Biochemist: This site on human persephin sets a tryptophan and a leucine among acidic and basic side chains. How does a binder cover the greasy patch while satisfying its polar neighbours?

The target sequence: WGPDARGVPVADGEFSSEQVAKAGGTWLGTHRPLARLRRALSGPCQLWSLTLSVAELGLGYASEEKVIFRYCAGSCPRGARTQHGLALARLQGQGRAHGGPCCRPTRYTDVAFLDDRHRWQRLPQLSAAACGCGG

The starting 93-residue minibinder: SRREEAVEILFEALSTAADMGLGDDAIERLVRSFARHGLLDEILAEEDDEEFTRREIRRFARRAGISPRRVARRFRRFRRFARRYRRRLRRAQ

In silico complex, binder last:
């Protein structure tokens, strides 16, 4: 959707450098209400992958390495949400609750890299490992 | 000395990688980093200098509170990857 800076989708259960965007293409060719078209164009809640230099993390480390950074993005249709998520979304729409997006990481992994002094740096829970629609 | 510093840095990096559960990919990355910074030749020089190697292994093992045998095993593994890397560089020339 945006520029390449947003990364590429990651296949479920397997890590691949090539990402498959099958869901998006299939939905674009139908005569659907505008609301459904907008949801189809946003794609499902899924894991996305970026390859970044360590400097691009903005955390003050000096390193020549690049790391894989993953995050969750996409839509959470009503059938994918929990009862909690449905209730929260209603309250947020009424302005009665704060919160972020429904598509969120359910699990994280650490990221490790070598700095320019040859020391391993470990960033705990920097990268998403799985996504869900629990809100 | 420069060699002593390089070996100390290497032993620390290998120990940290092990504590983090990092596998062969981490060893390869470490080899490339040492090569890029001109440290790989220091590590591989005089491979038969057993007295130097044994002394540095024991010194690090005592400081880090780990078995000298474990330090030696990690160092041998690193050297295998380092020799493989150097062979690849020669073929690429």

Structural biologist: All the structures and binding effects here are computed, not measured. Initially, the binder's first two helices surround Trp120, on a target strand, and touch nearby Leu114 and His118. Binder Arg29 and Arg36 pair with Glu65 and Glu64, respectively, in a target loop.

Biochemist: How would swapping the binder's alanine 13 to proline, alanine 17 to tyrosine, leucine 22 to valine and arginine 36 to histidine change engagement?

Structural biologist: Predicted engagement is about the same, so the starting design remains the incumbent, our best so far. The pose shifts: binder Val22 loses contact and His36 touches target Glu64 without a salt bridge, while binder Ile9 gains target Leu114 and Trp120. Gains may offset losses.

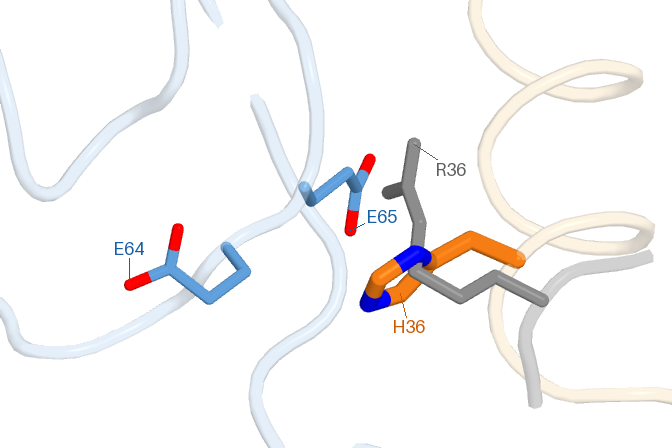
Arginine 36 to histidine, old binder overlaid on the new pose, with the old side chain gray, the new orange, and target Glu64 and Glu65 blue. Each close-up shows one of several predicted models, with close polar atoms joined by dashes; some don't hold up in repeat predictions, and the text doesn't count them.

Biochemist: Imagine changing only alanine 13 to serine. How would affinity compare?

Structural biologist: Predicted affinity is higher, making this the incumbent. This first-helix residue keeps its backbone hydrogen bond to target Trp120 and adds one to the backbone of target His118. A small hydroxyl seems well suited to that polar spot.

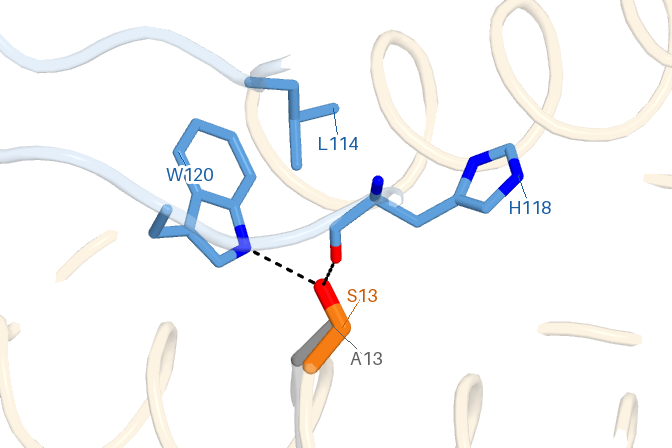
Alanine 13 to serine, with target Leu114, His118 and Trp120.

Biochemist: Characterise the outcome of histidine 37 to tyrosine.

Structural biologist: Modelled binding is essentially unchanged, so histidine stays. Either ring, on the second helix, rests against target Asp116 and His118. Tyrosine also reaches target Glu64, apparently to little benefit.

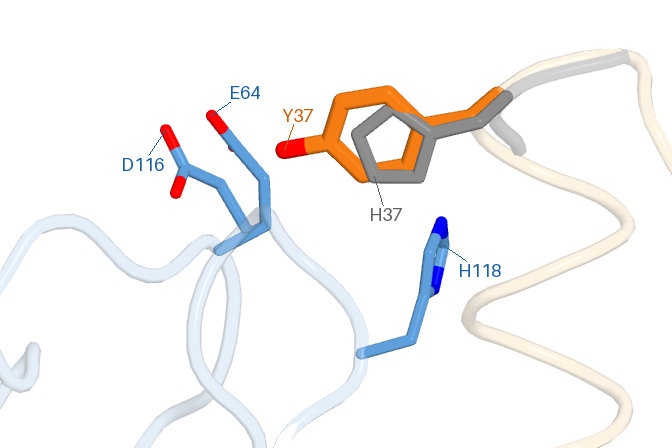
Histidine 37 to tyrosine, with target Glu64, Asp116 and His118.

Biochemist: What does methionine 20 to glutamate do to engagement?

Structural biologist: It greatly weakens predicted engagement, and is dropped. Methionine, on the first helix, lies against target Trp120 and Arg122, whereas the glutamate variant cannot be placed reliably. Burying a charge where a greasy chain covers the tryptophan is probably costly.

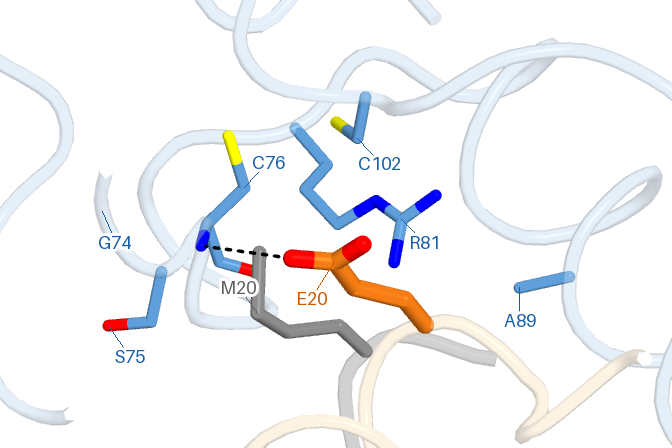
Methionine 20 to glutamate, old binder overlaid on the new pose, with target Ser75, Cys76 and Arg81.

Biochemist: Suppose the only difference is threonine 16 to glutamate.

Structural biologist: Expected affinity is slightly higher, and the swap is kept. Threonine, also on the first helix, simply touches target Trp120. The longer glutamate preserves that contact, hydrogen-bonds to the tryptophan's backbone and forms a salt bridge with target Arg119.

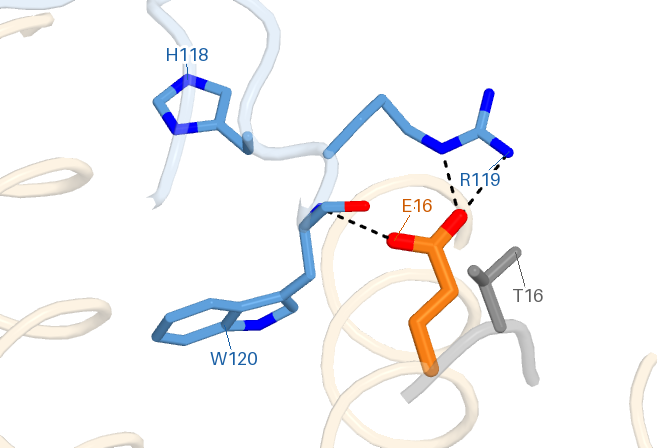
Threonine 16 to glutamate, with target His118, Arg119 and Trp120.

Biochemist: How does binding fare in a step combining glutamate 16 to glutamine, aspartate 25 to glutamate, serine 33 to arginine and aspartate 41 to glutamate?

Structural biologist: Predicted binding improves slightly, and all four carry forward. On the second helix, Ser33 hydrogen-bonds only to target His118. Arg33 retains that bond, and adds salt bridges to target Glu64 and Glu65 and hydrogen bonds to the backbones of target Leu114 and Asp115.

Binder Gln16 keeps its hydrogen bond but gives up the salt bridge to target Arg119, which binder Glu12 takes over. Binder Glu25 reaches target Val20, while position 41, on the third helix, stays out of contact. No single swap can take the credit here.

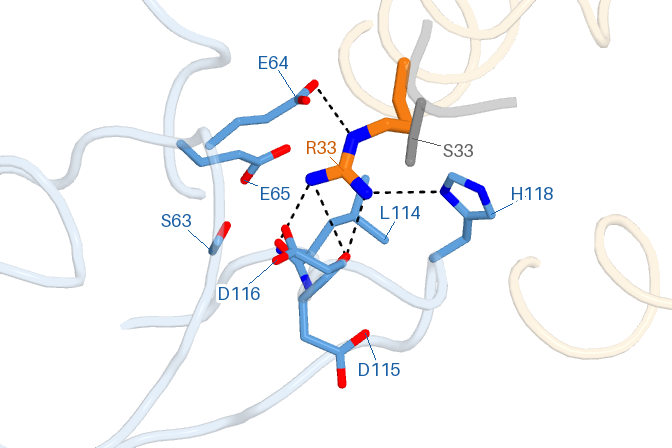
Serine 33 to arginine, with target Glu64, Glu65, Leu114, Asp115 and His118.

Biochemist: How would serine 13 to isoleucine, glutamine 16 to tryptophan, alanine 26 to methionine and arginine 33 to aspartate together change engagement?

Structural biologist: Computed engagement is far weaker, so the incumbent stands. With no dependable placement, there are no new contacts to interpret. Aspartate might repel the target glutamates that arginine pairs with, and bulk might crowd target Trp120, but these causes are entangled.

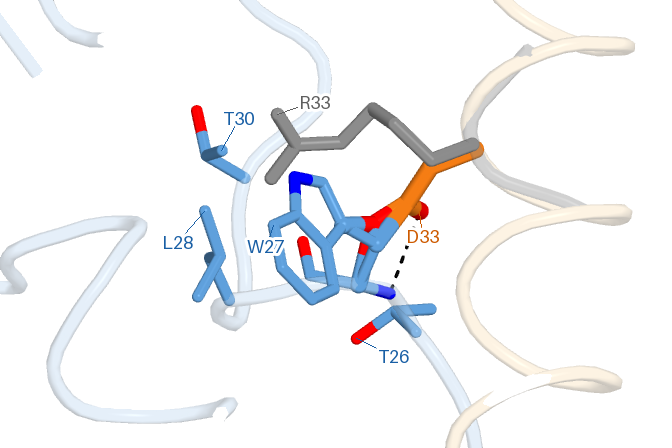
Arginine 33 to aspartate, old binder overlaid on the new pose, with target Thr26, Trp27, Leu28 and Thr30.

Biochemist: Picture the incumbent with just glutamine 16 to threonine.

Structural biologist: Predicted affinity is lower, so glutamine stays. Threonine still touches target Trp120, but loses the bond to its backbone and the contact with target Arg119. Binder Glu12 loses its salt bridge too. Glutamate and glutamine both make that hydrogen bond, suggesting that reach matters more than charge.

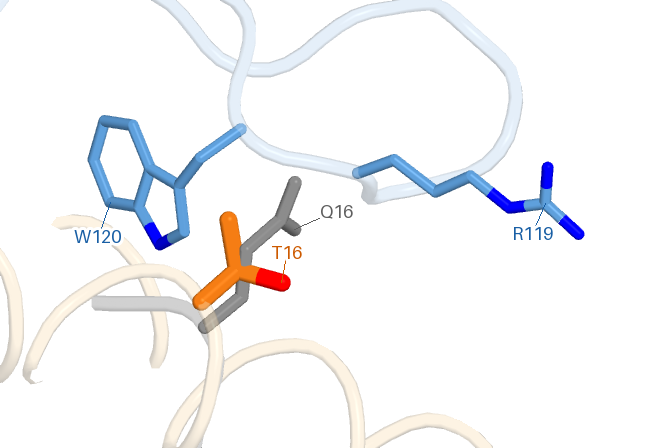
Glutamine 16 to threonine, with target Arg119 and Trp120.

Biochemist: What is the outcome of alanine 26 to methionine alone?

Structural biologist: Modelled binding is about the same, and alanine remains. On the second helix, alanine touches target Val20 and Trp120, while methionine touches only the tryptophan. This swap alone therefore doesn't account for the large drop in the combined step.

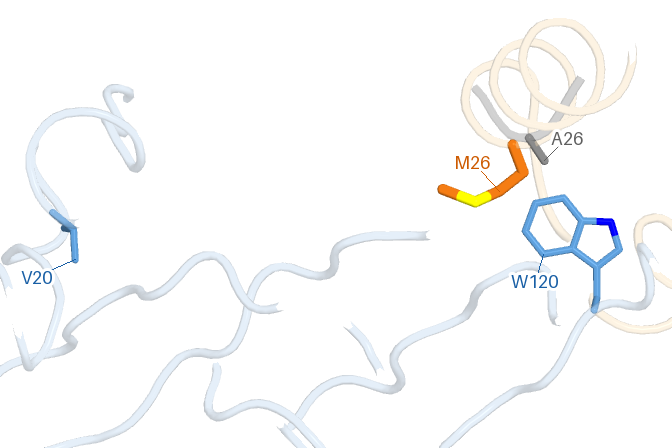
Alanine 26 to methionine, with target Val20 and Trp120.

Biochemist: How would arginine 29 to valine affect engagement?

Structural biologist: It strengthens predicted engagement, giving a new incumbent. Arginine runs from the second helix along the target's Val20 to Lys22 loop and pairs with target Glu65. Valine gives up the polar bonds but nestles against target Lys22, Glu65, Leu114 and Trp120, and binder Leu30 now meets that tryptophan too. Better coverage of the hydrophobic patch plausibly outweighs the lost salt bridge.

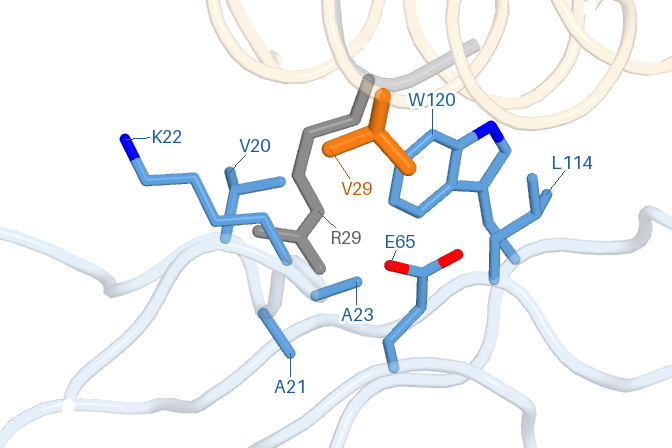
Arginine 29 to valine, with target Lys22, Glu65, Leu114 and Trp120.

Biochemist: Imagine valine 29 to leucine. How does affinity compare?

Structural biologist: Expected affinity is lower, so valine is retained. Leucine keeps target Glu65 and Leu114 but loses Lys22 and Trp120, and binder Ser13 loses its bond to target His118. The position seems to reward valine's compact shape, beyond hydrophobicity alone.

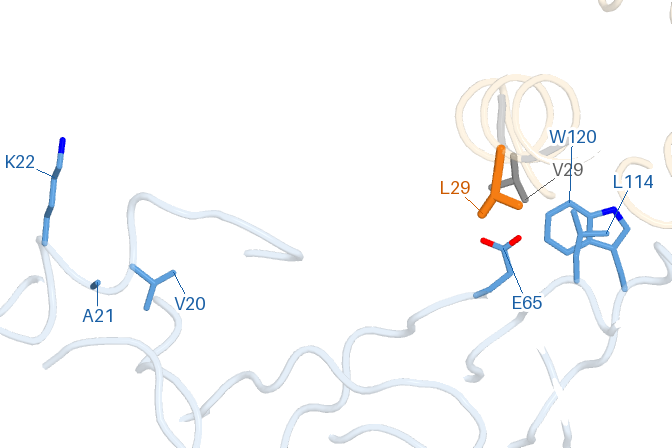
Valine 29 to leucine, with target Lys22, Glu65, Leu114 and Trp120.

Biochemist: Characterise binding after arginine 33 to threonine.

Structural biologist: Predicted binding is impaired, and arginine stays. Threonine merely touches target Leu114, with none of arginine's salt bridges or hydrogen bonds. This step isolates Arg33's value, which likely comes from a long, cationic side chain spanning the acidic loop and the strand.

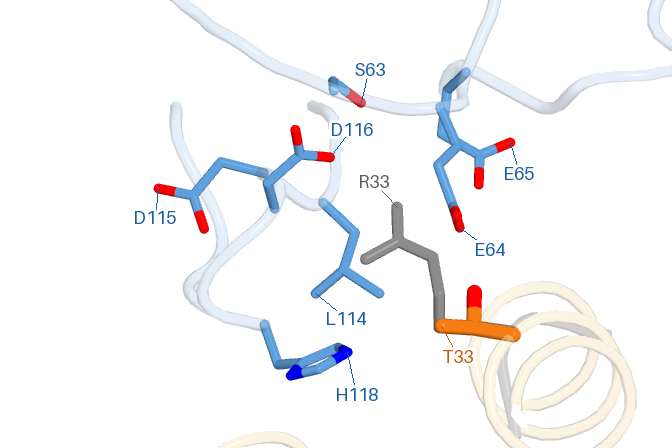
Arginine 33 to threonine, with target Glu64, Glu65, Leu114, Asp115 and His118.

Biochemist: Does glutamate 25 to valine alter engagement?

Structural biologist: Computed engagement hardly changes, so the incumbent holds. Valine, on the second helix, keeps the contact with target Val20 but loses the salt bridge to target Lys22, suggesting that this bridge is dispensable.

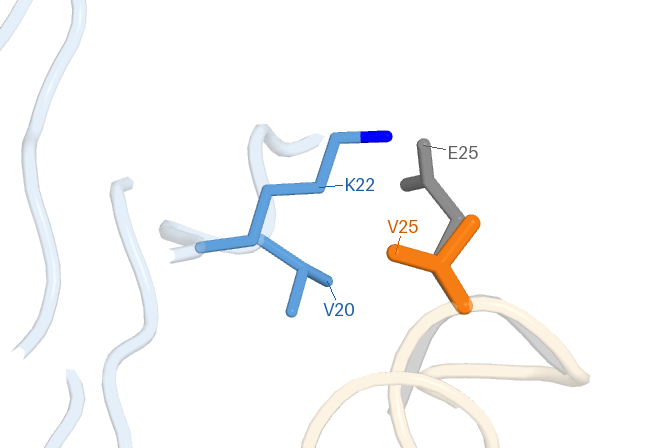
Glutamate 25 to valine, with target Val20 and Lys22.

Biochemist: And a version differing only by glutamate 25 to tyrosine?

Structural biologist: Its predicted affinity is probably lower, so glutamate remains. Tyrosine leaves target Val20 and Lys22 to touch target Trp120 and hydrogen-bond to the backbone of target Ala112. Binder Val29 also loses target Lys22, so the cost may lie in releasing that loop.

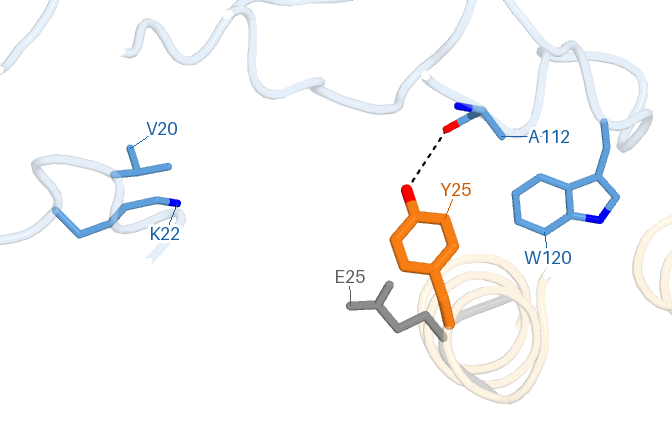
Glutamate 25 to tyrosine, with target Val20, Lys22, Ala112 and Trp120.

Biochemist: What is the binding outcome of arginine 36 to histidine by itself?

Structural biologist: Modelled binding is probably impaired, and arginine is kept. Arginine pairs with target Glu64 and Glu65 from the second helix, whereas histidine makes no lasting contact. Binder Arg33 and His37 also lose target Glu64. The shorter, mostly neutral histidine seems less able to hold this acidic loop, although the earlier combined step tolerates it in a shifted pose.

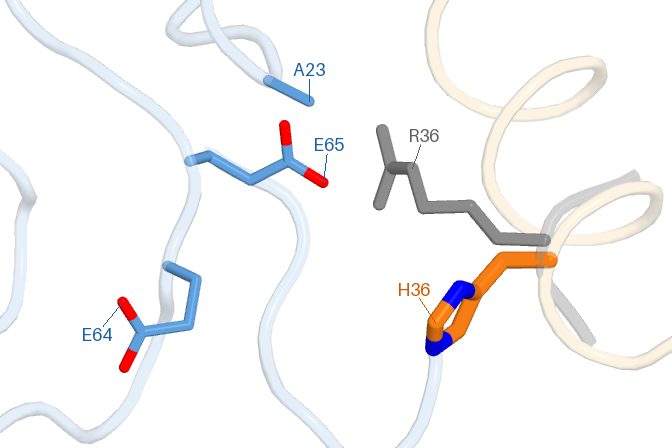
Arginine 36 to histidine, with target Ala23, Glu64 and Glu65.

Biochemist: Which design is best overall?

Structural biologist: The incumbent carrying Ser13, Gln16, Glu25, Val29, Arg33 and Glu41. Its predicted binding is far better than the starting design's, with moderate confidence in the interface.

Its sequence: SRREEAVEILFESLSQAADMGLGDEAIEVLVRRFARHGLLEEILAEEDDEEFTRREIRRFARRAGISPRRVARRFRRFRRFARRYRRRLRRAQ

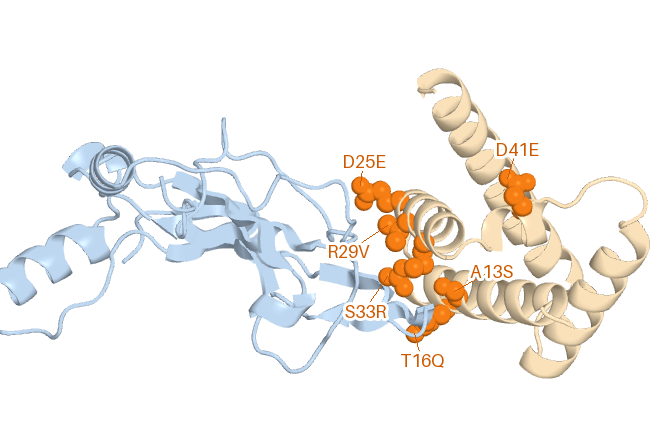
The whole final complex, with persephin pale blue, the binder pale orange and side chains that differ from the start as orange spheres.

Biochemist: So what does persephin want from a binder?

Structural biologist: The predictions favor a close hydrophobic cover over target Trp120 and Leu114, supplied by binder Met20, Leu22, Val29 and Leu30. Alongside it, they favor hydrogen bonds to the target backbone, from a small serine at binder position 13 and a longer glutamine or glutamate at 16. Target Glu64 and Glu65 are best met by arginine at binder position 33 and probably 36. Binder positions 25, 26 and 37 allow some variation. The predictions argue against glutamate at 20, the short threonine at 16 or 33, the larger leucine or arginine at 29, and probably tyrosine at 25.